Q: What chemical problem does this site pose for a binder?

A: The target is the Mrr-like N-terminal domain-containing restriction system protein from Halobacteria. Its largely helical surface mixes greasy side chains with acids and bases, so a minibinder must cover the former while accommodating the charges. All structures and binding effects here are computed, with none measured.

Q: These are the sequences.

Target: MILTERGEEYVAGGDYENQPWNVTADQADTLIDLLYEKPFHSDLTYSLVALLESVFELSKNSHPVPRDQVEDWYASKVGKRDSWGERTRTDVVRWLSTYLDELGLLSRVDRQFYITPEGFQLISYVMIDKGKAMIRSQ

Starting binder: MTIKEFFEELGDLISYAFGYEDENGSEFVDLFDQVTEHIDEDDYDKLEELLDKLEDKAKNGDDYQDTVDDLIDFLEDVVDEVIDDDDN

Backbone model:
């Protein structure tokens, strides 16, 4: 996998002896900026947005949202319903939700998720921007 | 994604994400359903203008209550035009 310039910046921001699980303020700002600017540019930004979208979609029926429902929903959303077992689904969601929690876009309580105000702000922007592009193509 | 699907998702977003009581998101979707085949190019221009405002406020973390109210008002006005045409 070839790192983008933003991915290289992310790694460099963590070189000051940060553990892999501790996102610095500079790394968080860079990733949040990338999520707003190019949410589908890389596997990481796509995955983070897709997980956040999964929680939002499930929030219509339940709030907070059980993690196991998110695990199944996310696997389907990214086209892995038939290829991922339960352990993979759990591991992927655990890793991505840790990023989203560190970024302040998601909250985790008792194996349940809910979107923070900042997370809704991002999803709102992404959804509206998609809709604007579609309207302009009319 | 279709324009109808987009407005359904936008209505859901408004209803659940921004604390609008009772039925604002559902009302938004119902209003759009009433006008979806009757919205003209000038209406689309106004809709895009309102969506630009909403997007900018979302990006800046600003309160968009007034812009959502304007969207609902806009759709109500278009519904009134459709009803008047049907009476003719």
């Amino acid at each position: 996998m070839i790192l983008t310039e933003r991915g290289e910046e992310y790694v460099a921001g963590g070189d000051y002896e940060n553990q892999p699980w501790n996102v610095t303020a500079d790394q968080a700002d860079t990733l949040i900026d990338l999520l707003y600017e190019k949410p589908f540019h890389s596997d990481l930004t796509y995955s983070l947005v897709a997980l956040l979208e999964s929680v939002f979609e499930l929030s219509k029926n339940s709030h907070p949202v059980p993690r196991d429902q998110v695990e199944d929903w996310y696997a389907s959303k990214v086209g892995k319903r038939d290829s991922w077992g339960e352990r993979t689904r759990t591991d992927v969601v655990r890793w991505l939700s840790t990023y989203l929690d560190e970024l302040g876009l998601l909250s985790r309580v008792d194996r349940q998720f809910y979107i923070t105000p900042e997370g809704f702000q991002l999803i709102s922007y992404v959804m509206i921007d998609k809709g604007k592009a579609m309207i302009r193509s009319q | 994604m279709t324009i109808k699907e987009f407005f359904e998702e936008l209505g859901d977003l408004i209803s659940y994400a921004f604390g609008y009581e009772d039925e604002n998101g559902s009302e938004f979707v119902d209003l759009f359903d009433q006008v979806t085949e009757h919205i003209d190019e000038d209406d689309y221009d106004k809709l895009e203008e309102l969506l630009d405002k909403l997007e900018d406020k979302a990006k800046n973390g600003d309160d968009y209550q007034d812009t959502v109210d304007d969207l609902i008002d806009f759709l109500e006005d278009v519904v009134d035009e459709v009803i008047d045409d049907d009476d003719n």

What happens with tyrosine in place of the binder's Ile3, leucine in place of Ala17 and leucine in place of Tyr64?

A: This variant scores below the start, which remains the current lead. Neither has a reliably predicted position on the target, so there are no contacts to explain the difference.

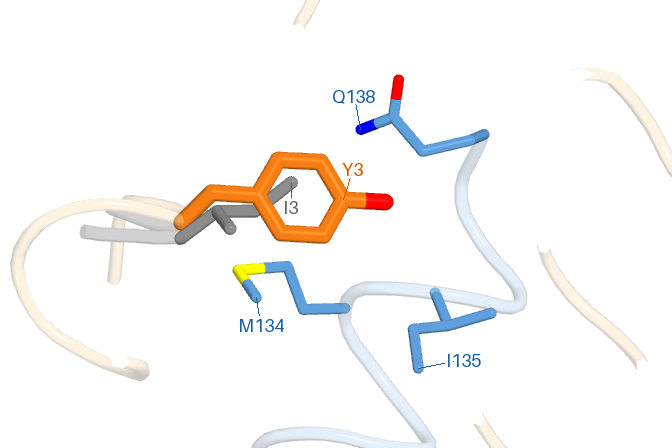
Tyrosine in place of Ile3 near target Met134, Ile135 and Gln138, with the old side chain gray, the new one orange and target residues blue. Only one of the repeated predictions is pictured each time, with dashes for its possible hydrogen bonds; the text counts only contacts that most of the models share.

Q: What about lysine in place of Phe6, tryptophan in place of Leu13 and methionine in place of Leu47?

A: It ranks lower than the start and is set aside. The first helix gains a charge and a bulky ring, but the binder's placement is still uncertain, leaving the cause unclear.

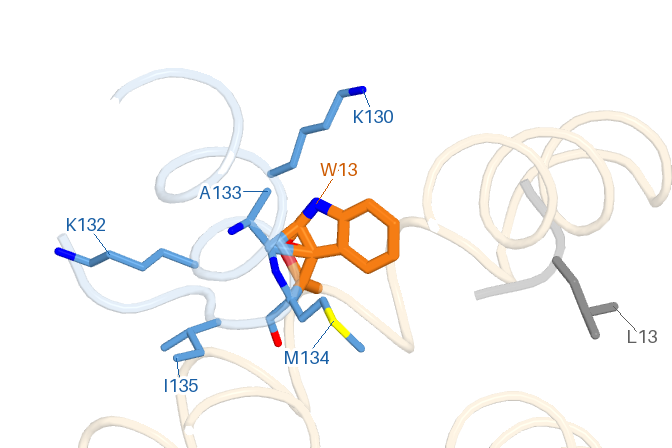
Tryptophan in place of Leu13, with the old binder laid onto the new pose, near target Lys130, Lys132, Met134 and Ile135.

Q: And glutamate in place of Asp52, with alanine in place of Glu55?

A: The pair is expected to help, and it becomes the current lead. A credible pose now emerges, with the third helix resting Glu52 against target Lys132 and Ala55 against target Tyr125 and Ile128. A small nonpolar side chain probably suits that hydrophobic spot better than an acid, though the two mutations cannot be credited separately.

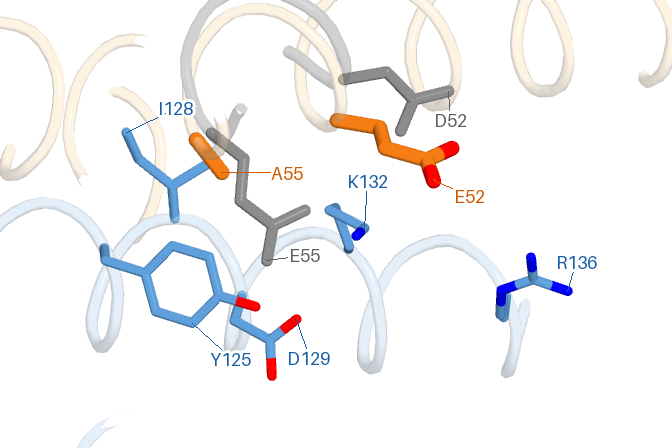
Alanine in place of Glu55 and glutamate in place of Asp52, by target Tyr125, Ile128 and Lys132.

Q: How does tyrosine in place of Phe6 fare, together with leucine in place of Glu52?

A: The variant scores below the current lead, and its pose is uncertain. In the lead, Phe6 on the first helix lies against target Ile128, Gly131 and Met134, where an added hydroxyl may be hard to bury. Leucine also removes an acid beside target Lys132, so either mutation could be responsible.

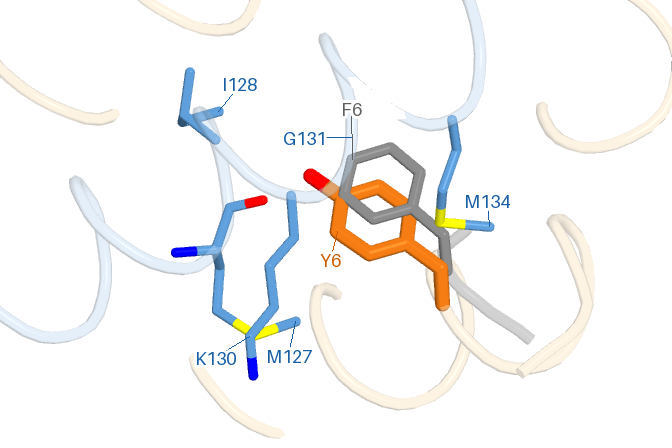
Tyrosine in place of Phe6, near target Met127, Ile128, Gly131 and Met134.

Q: What of tyrosine in place of Glu48 and glutamine in place of Leu51?

A: That is computed to be strongly unfavorable, with no dependable pose. On the lead's third helix, Glu48 forms a salt bridge with target Arg136, and Leu51 sits against target Ile128 and Lys132. Losing a charge pair while making a greasy contact polar plausibly costs on both sides.

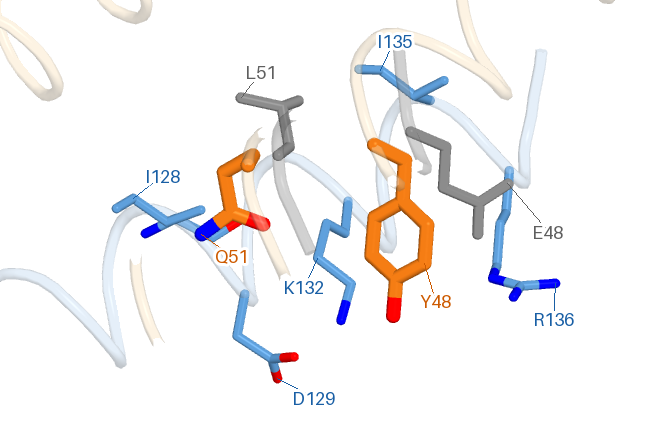
Glutamine in place of Leu51 and tyrosine in place of Glu48, laid onto the earlier pose by target Ile128, Lys132, Ile135 and Arg136.

Q: Suppose there is histidine in place of Phe6 and serine in place of Lys59?

A: It ranks far lower, and the binder cannot be placed with confidence. Histidine offers a smaller, more polar ring to Phe6's hydrophobic patch. Serine is probably too short to cover target Tyr36 and Tyr125, as Lys59 does from the third helix.

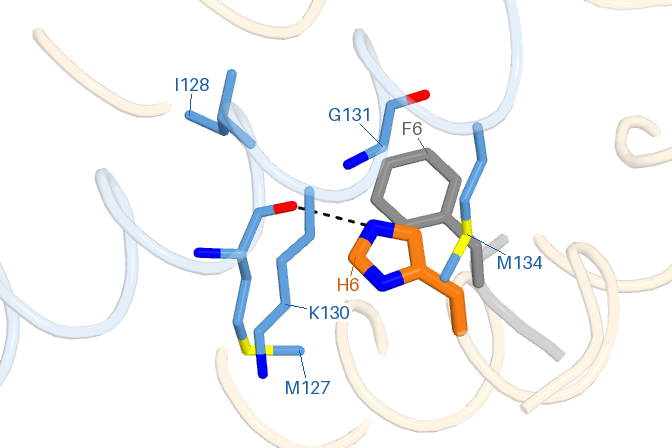
Histidine in place of Phe6, near target Met127, Ile128, Gly131 and Met134.

Q: How about leucine in place of Ile3, arginine in place of Tyr44 and arginine in place of Lys59?

A: This variant scores above the current lead and replaces it. Leu3 keeps its predecessor's contacts with target Met134 and Ile135, as Arg44 does with target Ile135 and Gln138. Arg59 still lies against both target tyrosines and adds a salt bridge to target Asp33. That pairing may explain the gain, but it is not isolated from the other mutations.

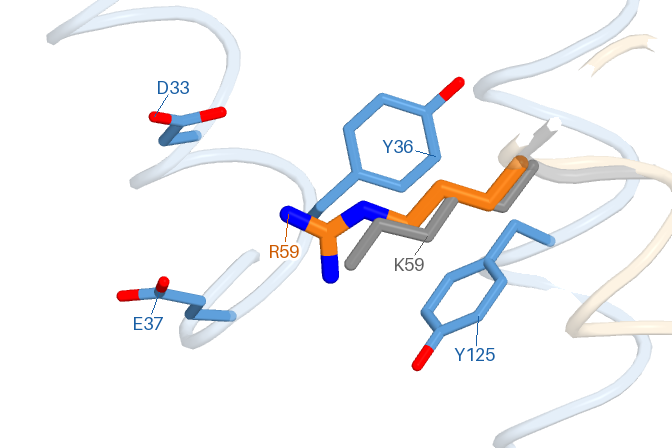
Arginine in place of Lys59, among target Asp33, Tyr36, Glu37 and Tyr125.

Q: What follows from asparagine in place of Glu9 and lysine in place of Glu48?

A: Together they are expected to hurt badly, and the pose becomes unreliable. In the lead, Glu9 on the first helix touches target Met127, while Glu48 pairs with target Arg136. Lysine would turn that attraction into repulsion, a likely cause, although asparagine may contribute.

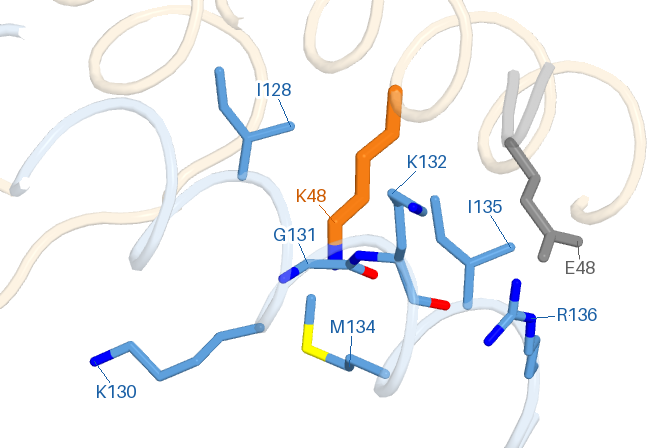
Lysine in place of Glu48, laid onto the earlier pose near target Lys132, Ile135 and Arg136.

Q: And methionine in place of Phe18, with isoleucine in place of Phe28?

A: The variant ranks higher and takes over as the current lead. Phe18 touches target Ser124, but Met18 makes no lasting target contact, and position 28 on the second helix makes none before or after. Elsewhere, binder Leu13 and Tyr16 gain target Phe120, Ala58 gains target Ser124, and Tyr16 leaves target Lys60. The benefit seems indirect, perhaps from the helices settling differently.

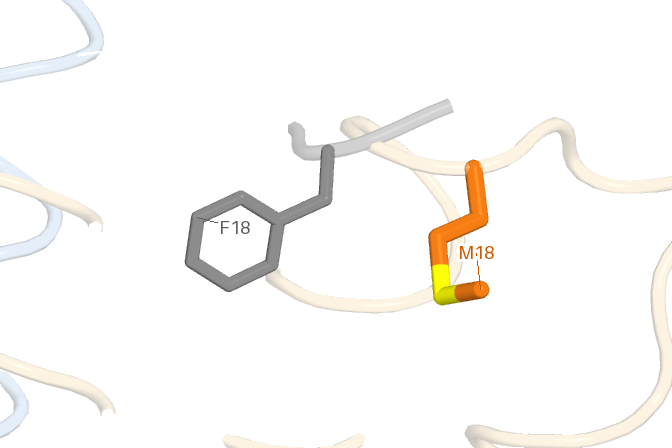
Methionine in place of Phe18, with the old binder laid onto the new pose and no target residue near enough to draw.

Q: What does lysine in place of Asp12 do, alongside phenylalanine in place of Leu47?

A: The pair scores far below the current lead. Asp12 on the first helix forms a salt bridge with target Lys60, whereas Lys12 puts two positive charges close together. Phe47 touches target Ile135 just as leucine does, so the charge reversal is the more evident suspect.

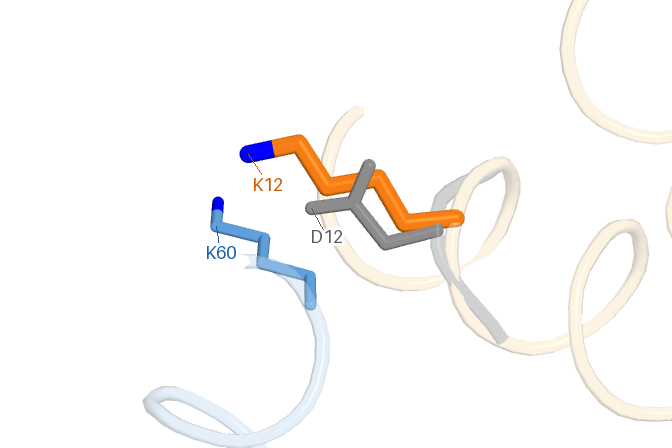
Lysine in place of Asp12, beside target Lys60.

Q: What about tyrosine in place of Leu13, alone?

A: This mutation is computed to be favorable and joins the current lead. From the first helix, leucine touches target Phe56, Phe120, Ser124 and Met127, and tyrosine keeps these while also reaching target Ile123. Its ring probably fills this partly aromatic patch more completely. Farther away, Arg44 gains a hydrogen bond to the backbone of target Gln138.

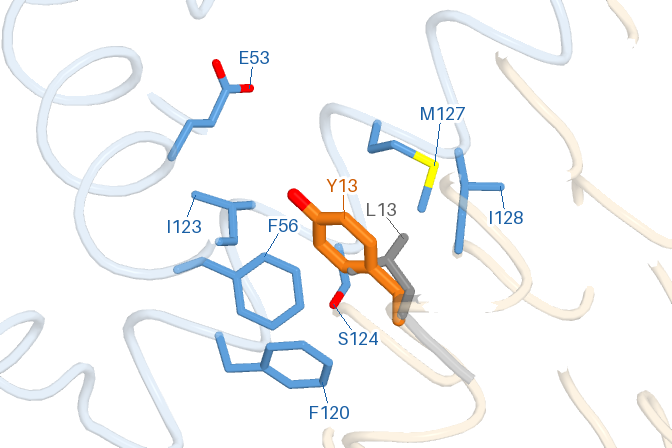
Tyrosine in place of Leu13, among target Phe56, Phe120, Ile123, Ser124 and Met127.

Q: How do lysine in place of Glu8, alanine in place of Asp22 and isoleucine in place of Phe32 compare?

A: They rank far lower than the current lead. These positions, in the first helix, a loop and the second helix, have no persistent target contact in either design. Yet Leu3 loses target Gln138, and Arg59 loses a backbone hydrogen bond with target Gln121. The effect looks indirect, and the contacts do not reveal its source.

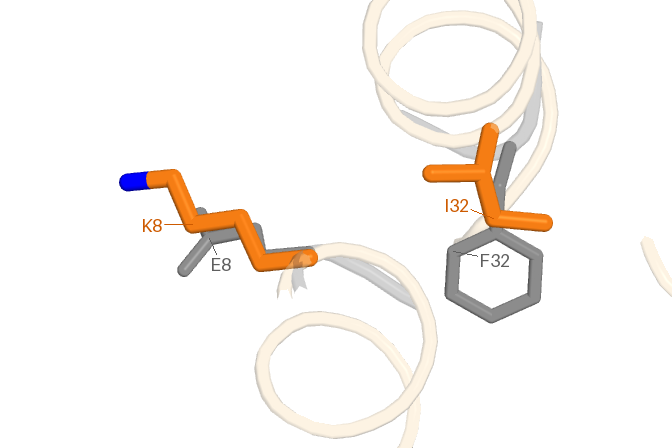
Lysine in place of Glu8 and isoleucine in place of Phe32, with no target residue near enough to draw.

Q: And leucine in place of Ala55, with serine in place of Ala58?

A: This variant is expected to hurt greatly, and it has no trustworthy pose. In the lead, Ala55 meets target Tyr125 and Ile128, and Ala58 meets target Ser124. Methyl groups let helices approach closely, so larger side chains may wedge them apart.

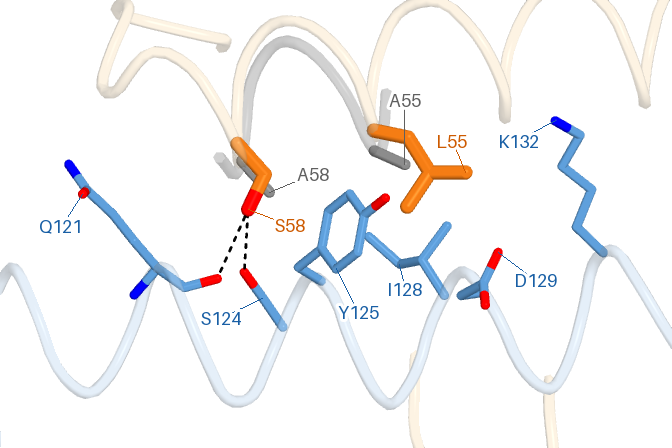
Leucine in place of Ala55 and serine in place of Ala58, near target Gln121, Ser124, Tyr125 and Ile128.

Q: What happens with just valine in place of Ala58?

A: It scores far below the current lead. Valine gives up target Ser124 and instead touches target Gln121 and Tyr125, with a backbone hydrogen bond to Gln121. Despite those new contacts, its branched side chain may disturb the close fit, and valine also suits helices less well than alanine.

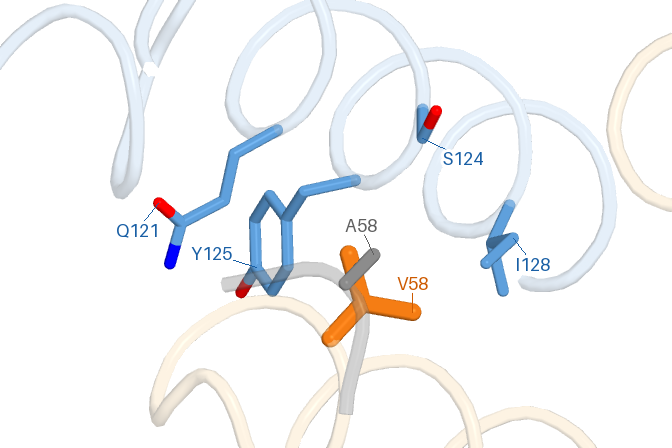
Valine in place of Ala58, by target Gln121, Ser124, Tyr125 and Ile128.

Q: And lysine in place of Glu8 by itself?

A: The mutation is computed to be highly unfavorable, so it alone can produce a large drop. Neither side chain holds a target contact. Binder Tyr16 gains target Ser59, but Leu3 loses Gln138, Ala58 loses Ser124 and Arg59 loses its hydrogen bond with Gln121. Altered electrostatics might shift the binder, though the contacts do not establish why.

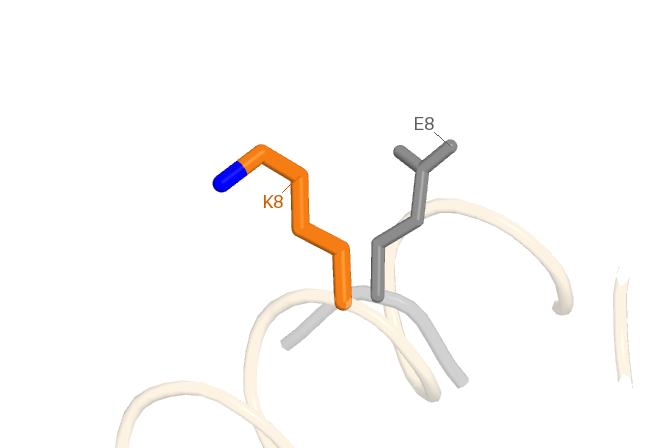
Lysine in place of Glu8, with no target residue near enough to draw.

Q: What of phenylalanine in place of Leu10, isoleucine in place of Tyr13 and tyrosine in place of Leu47?

A: The trio ranks far lower, with its placement in doubt. In the lead, Leu10 fits against target Met127 and Ile128, and Leu47 against target Ile135. Rings may crowd those spots, while isoleucine probably covers less of Tyr13's patch. Their separate effects are unknown.

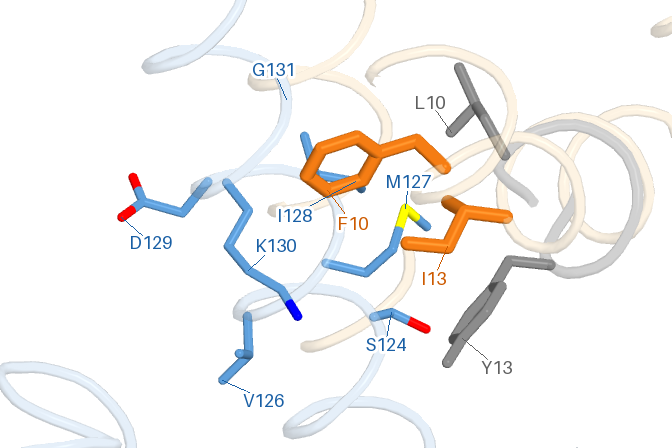
Isoleucine in place of Tyr13 and phenylalanine in place of Leu10, laid onto the earlier pose near target Ser124, Met127 and Ile128.

Q: How does lysine in place of Glu9 fare with valine in place of Ala58?

A: The combination scores far below the current lead. Glu9 pairs with target Lys60 but sits near the like charge of target Glu57, whereas Lys9 pairs with Glu57 and touches target Met127. Valine again trades Ser124 for Gln121 and Tyr125, while binder Phe6 loses Met127 and Tyr13 loses Phe120. Since valine alone is so costly, lysine's own effect is unresolved.

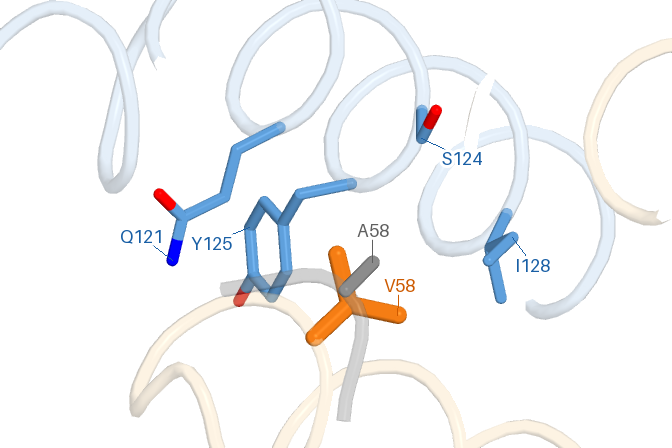
Valine in place of Ala58, near target Gln121, Ser124, Tyr125 and Ile128.

Q: Which design is best overall?

A: The variant that introduces Tyr13, which also carries Leu3, Met18, Ile28, Arg44, Glu52, Ala55 and Arg59. It ranks far higher than the start and has a confidently predicted interface.

Final binder: MTLKEFFEELGDYISYAMGYEDENGSEIVDLFDQVTEHIDEDDRDKLEELLEKLADKARNGDDYQDTVDDLIDFLEDVVDEVIDDDDN

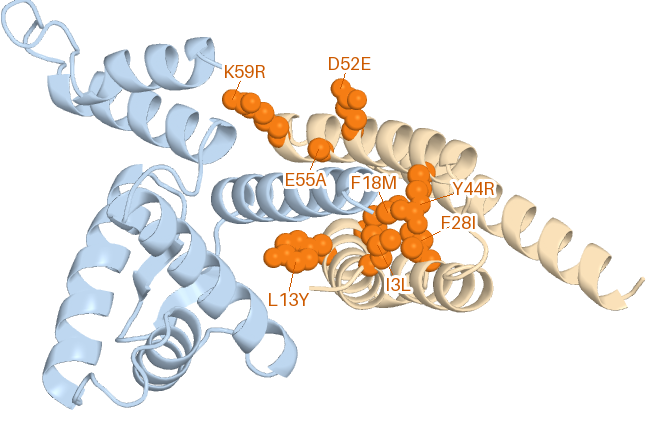
The whole final complex, with the target pale blue, the binder pale orange and side chains that differ from the start as orange spheres.

Q: What does this target want from a binder?

A: The predictions favor two helices covering its hydrophobic surface. On the binder's first helix, Tyr13 and Tyr16 lay rings against target Phe56 and Phe120, while nonpolar Leu3, Phe6 and Leu10 cover the stretch from target Met127 to Met134. On the third, leucines 47, 51 and 54 cover target Ile128 and Ile135, and small alanines at 55 and 58 allow a close approach.

Around that core, the predictions favor complementary charges: binder Glu9 and Asp12 for target Lys60, and Asp45 and Glu48 for target Arg136. Arg44 reaches target Gln138, while Arg59 lies against target Tyr36 and Tyr125 and, in the final model, pairs with target Glu37.

The clearest things to avoid are valine at 58 and lysine at 8, each predicted to hurt alone. With less certainty, since they come in combinations, the predictions also disfavor polar groups at 6 and 51, extra bulk at 10, 47 and 55, and positive charges at 12 and 48.